Client: The target is the RNA polymerase-binding transcription factor DksA: MVAIDNYIPSESEEYMCEKHLEYFRDKLQNWKEEIISNSKLTLENLQEKNSFPDDTDRASNETDRSIELRARDRQRKLISKIDKALKSIEDGEYGYCEETGDPIGLARLEARPTATLSVEAQERHERNEKIYRFK

The starting nanobody, numbered sequentially along its chain, is: DVQLVESGGGLVQPGGSLRLSCAASGFNAVYYALGWFRQAPGKEREFIGAINWLLGSTYYEVSEKGRFTISRDNSKNTLYLQMNSLRPEDTAVYYCAAMELIGGSWEPAYWGQGTLVTVSS

Consultant: Every structure and every change in binding here is a prediction, not a measurement.

Client: The binder's G104, in CDR3, makes a backbone hydrogen bond to target R108. Does G104E improve binding?

Consultant: No, predicted binding is far worse, and no reliable pose emerges. This loop probably needs glycine's small size or its freedom to bend. The starting design remains the current lead.

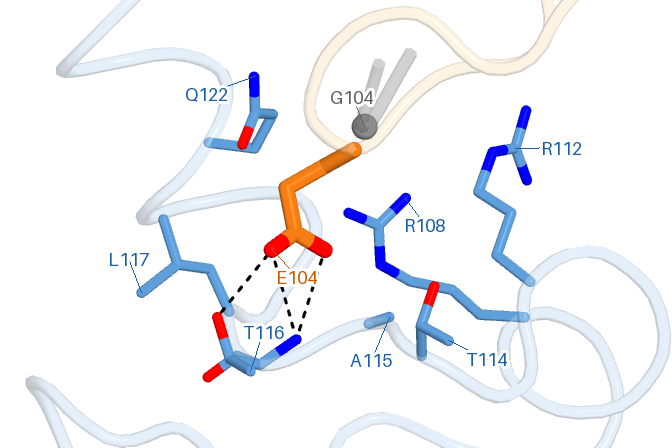
G104E near target R108, R112 and T114, with the old side chain in gray, the new one in orange and target residues in blue. Here and below, any dashes link polar atoms that lie close in one sampled model; the discussion ignores those that don't recur across predictions.

Client: L54 in CDR2 rests against target W31 and E34. With only L54F changed, how would affinity compare?

Consultant: Predicted affinity is higher, so this candidate becomes the current lead. The phenylalanine keeps those neighbours and also reaches target N30, suggesting that a broad ring covers this helix better.

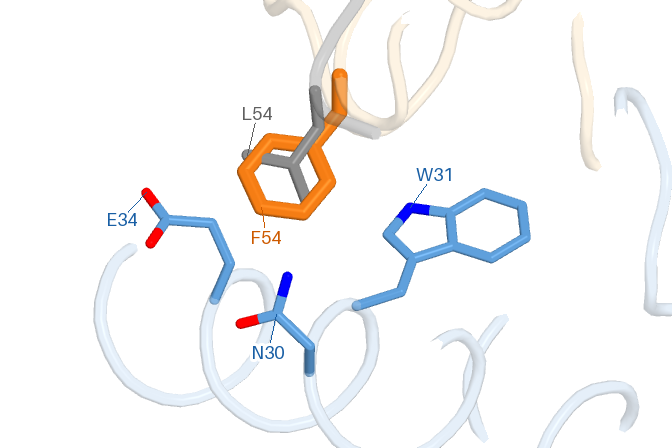
L54F beside target N30, W31 and E34.

Client: The binder's Y31, in CDR1, lies against target R74, Q75 and L78. Does Y31R make the binder less effective?

Consultant: Yes, far less in the prediction, and the edit is dropped. No convincing complex remains to inspect, but losing the ring and bringing a positive charge toward target R74 could both hurt.

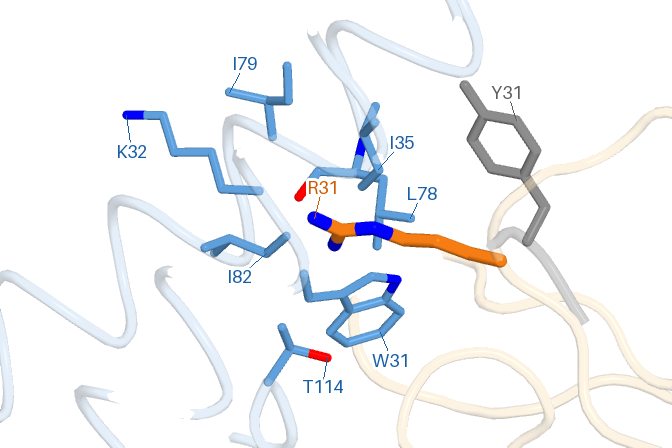
Y31R laid onto the earlier design's pose, with target W31, I35 and L78.

Client: N52 in CDR2 touches target A111 and hydrogen-bonds to its backbone, while I102 in CDR3 contacts target R74 and L78. What does N52L+I102Q do to the strength of the complex?

Consultant: It is predicted to weaken it greatly, leaving the binder's placement uncertain. Leucine cannot make asparagine's side-chain hydrogen bond, and glutamine puts a polar group at a greasy contact. Either could be responsible, and neither is kept.

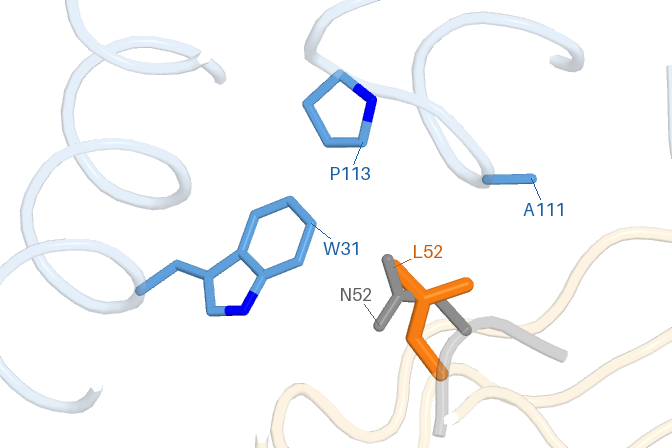
N52L with target W31, A111 and P113.

Client: Y59 in CDR2 leans on target A107 and R108. Does Y59F bind better?

Consultant: No, modelled binding is far worse, without a trustworthy pose, so tyrosine stays. Its hydroxyl appears to matter, although the contacts do not explain why.

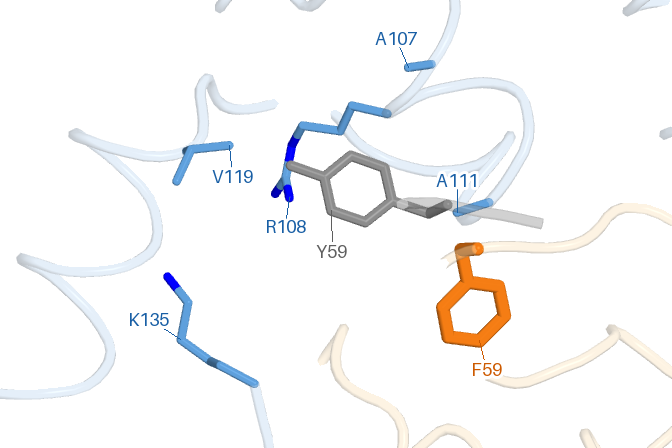
Y59F near target A107, R108 and V119.

Client: V30 in CDR1 touches target E34 and I35, with a backbone hydrogen bond to W31. G103 in CDR3 has one to target R112. How would affinity compare with V30L+G103Q?

Consultant: It is computed to be higher, and both edits enter the current lead. The backbone bonds persist, and the longer leucine reaches target N38, which may help. Binder I102 trades target R74 for K77, while binder E100 loses its backbone bond to target R112 and binder L101 loses its packing there. This candidate alone cannot separate the two edits.

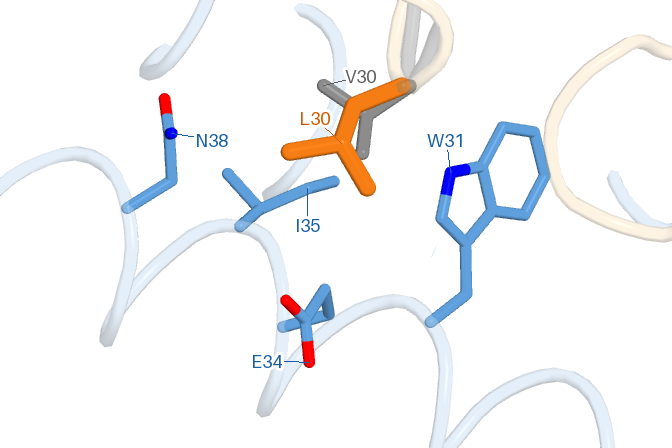
V30L among target W31, E34, I35 and N38.

Client: The binder's Q103 now holds that backbone bond to target R112. Does Q103S make it less effective?

Consultant: No, it is predicted to be about equally effective, and Q103 stays. Serine keeps the bond, which needs no particular side chain. Binder I102 no longer nestles against target K81, apparently at little cost.

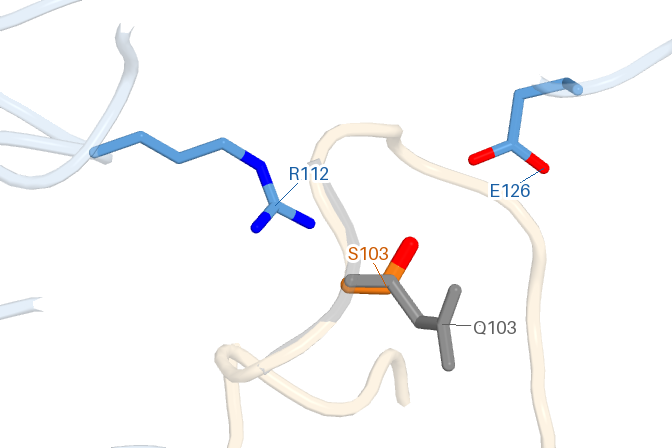
Q103S with target R112 and E126.

Client: L55 in CDR2 sits among target K27, W31 and P113. What does L55F do to the complex?

Consultant: It strengthens it in the model and joins the current lead. Phenylalanine meets the same residues, perhaps filling the space between them more fully. Binder E100 also regains its backbone bond to target R112.

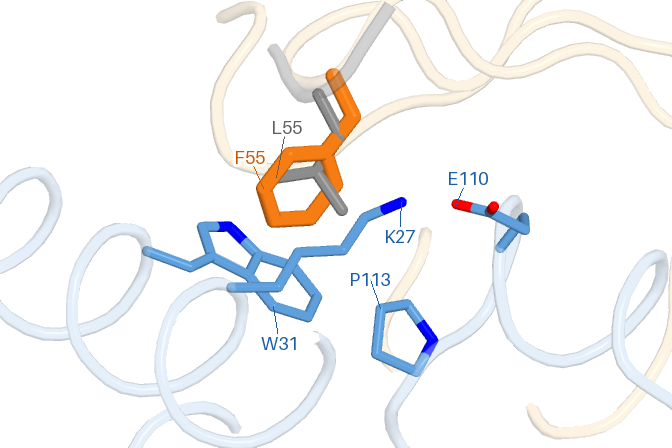
L55F beside target K27, W31 and P113.

Client: So binder F55 contacts target K27, W31 and P113, and binder Q103 has its backbone bond to target R112. Does F55D+Q103D improve binding?

Consultant: No, predicted binding falls sharply, with no dependable arrangement, and both edits are discarded. Replacing a well-packed ring with a small charged group is a plausible cause, but the aspartate at 103 may contribute.

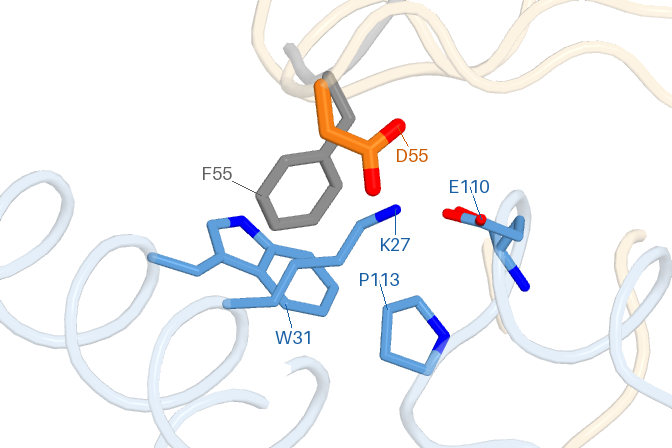
F55D laid onto the earlier design's pose, with target K27, W31 and P113.

Client: Imagine only Q103G, at that same backbone contact with target R112. How would affinity compare?

Consultant: Expected affinity is roughly unchanged, so the current lead keeps Q103. The bond survives again. Since glycine, serine and glutamine perform alike, V30L probably supplies the gain from the earlier pair.

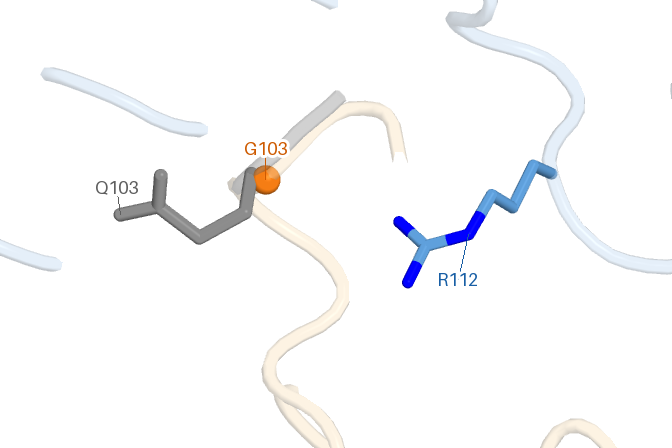
Q103G next to target R112.

Client: Does F55I, replacing the binder's ring against target K27, W31 and P113, make it less effective?

Consultant: Yes, far less by prediction, so F55 stays. Isoleucine touches the same residues, though binder I102 loses contact with target L78. That hardly explains so large a drop. Branching close to the backbone may fit here less well than leucine or phenylalanine does.

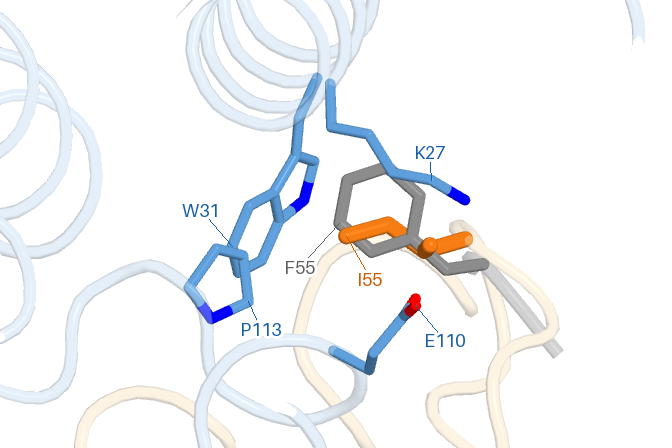
F55I among target K27, W31 and P113.

Client: In the current lead, F54 covers target W31 and E34. What does F54Q do to the strength of the complex?

Consultant: It weakens the modelled complex and is set aside. Glutamine hydrogen-bonds to target E34, but the ring's packing disappears, as does the hydrogen bond from binder N28 to target N38. The new bond seems too little compensation.

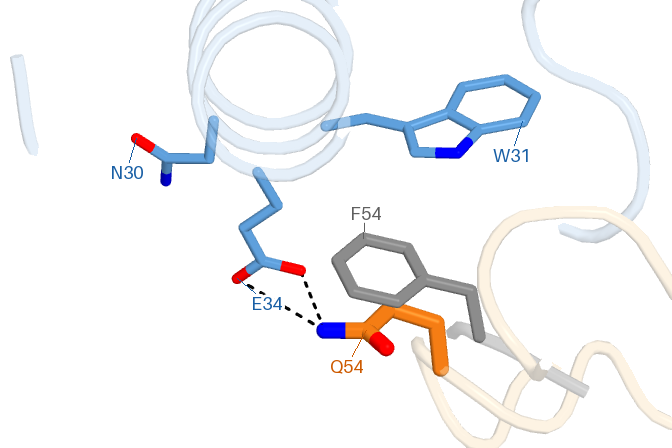
F54Q with target N30, W31 and E34.

Client: And does F54Y, at that same contact with target W31 and E34, bind better?

Consultant: No, predicted binding stays about the same, and F54 remains. Tyrosine preserves those contacts, suggesting that the ring does the work and the hydroxyl is simply tolerated.

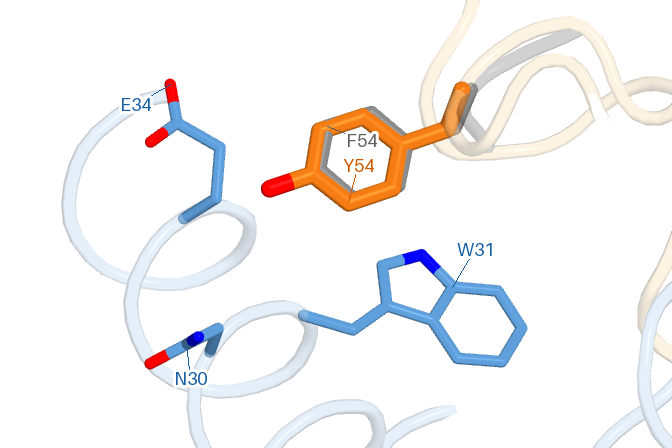
F54Y beside target N30, W31 and E34.

Client: S105 in CDR3 makes a backbone hydrogen bond to target R112. How would a candidate with only S105T compare?

Consultant: Its computed affinity is comparable, so serine stays. Threonine retains the bond and also touches target Q122 and E126, but contact with these polar side chains seems to add little.

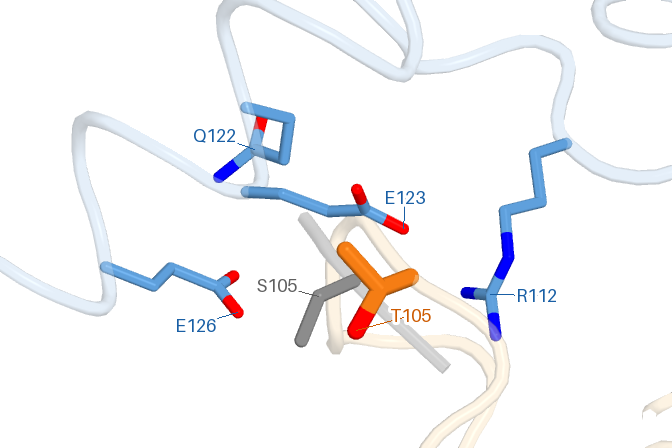
S105T near target R112, Q122 and E126.

Client: W106 in CDR3 lies over target A111 and R112. Does W106F make the binder less effective?

Consultant: Yes, it is predicted to bind less well, and tryptophan is retained. Phenylalanine still meets target R112 but loses A111, probably because the smaller ring cannot span both.

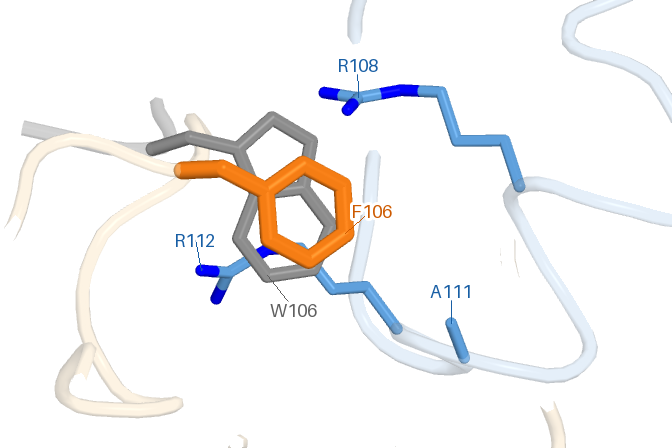
W106F with target R108, A111 and R112.

Client: Back at binder F55, tucked against target K27, W31 and P113, what does F55R do to the complex?

Consultant: It weakens it severely in the prediction, which gives no credible pose, so the edit is not kept. Arginine probably suits this largely nonpolar patch poorly, and target K27 may repel it.

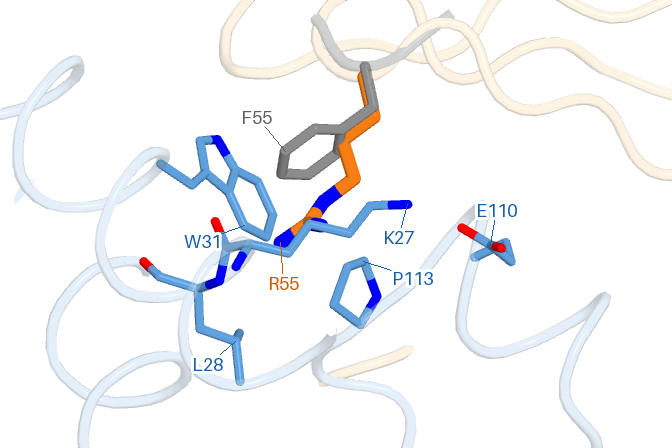
F55R laid onto the earlier design's pose, with target K27, W31, E110 and P113.

Client: Which design comes out best overall?

Consultant: The one carrying V30L+L54F+L55F+G103Q, which has a confidently modelled interface and is predicted to bind far better than the start. Its sequence is: DVQLVESGGGLVQPGGSLRLSCAASGFNALYYALGWFRQAPGKEREFIGAINWFFGSTYYEVSEKGRFTISRDNSKNTLYLQMNSLRPEDTAVYYCAAMELIQGSWEPAYWGQGTLVTVSS

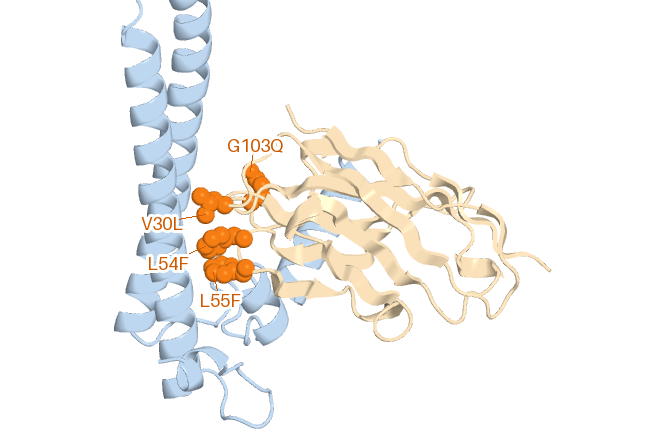
The whole final complex, with the target in pale blue, the binder in pale orange and side chains that differ from the start as orange spheres.

Client: What does this target want from a binder?

Consultant: The predictions favor well-fitted hydrophobic side chains around target W31 and along its helix: probably leucine at binder position 30, phenylalanine or tyrosine at 54, and phenylalanine at 55. They also favor a CDR3 that holds target R108 and R112 through backbone hydrogen bonds, with glycine at 104 and tryptophan at 106. Binder position 103 accepts glycine, serine or glutamine, and 105 accepts serine or threonine.

On the binder, they support keeping Y31 against the target helix bearing R74 and L78, and Y59, hydroxyl included, against target A107 and R108. Binder N52 and I102 look worth keeping too, though they are only assessed together. The predictions disfavor arginine at 31 or 55, glutamate at 104, isoleucine at 55, glutamine at 54, a smaller ring at 106, and paired aspartates at 55 and 103.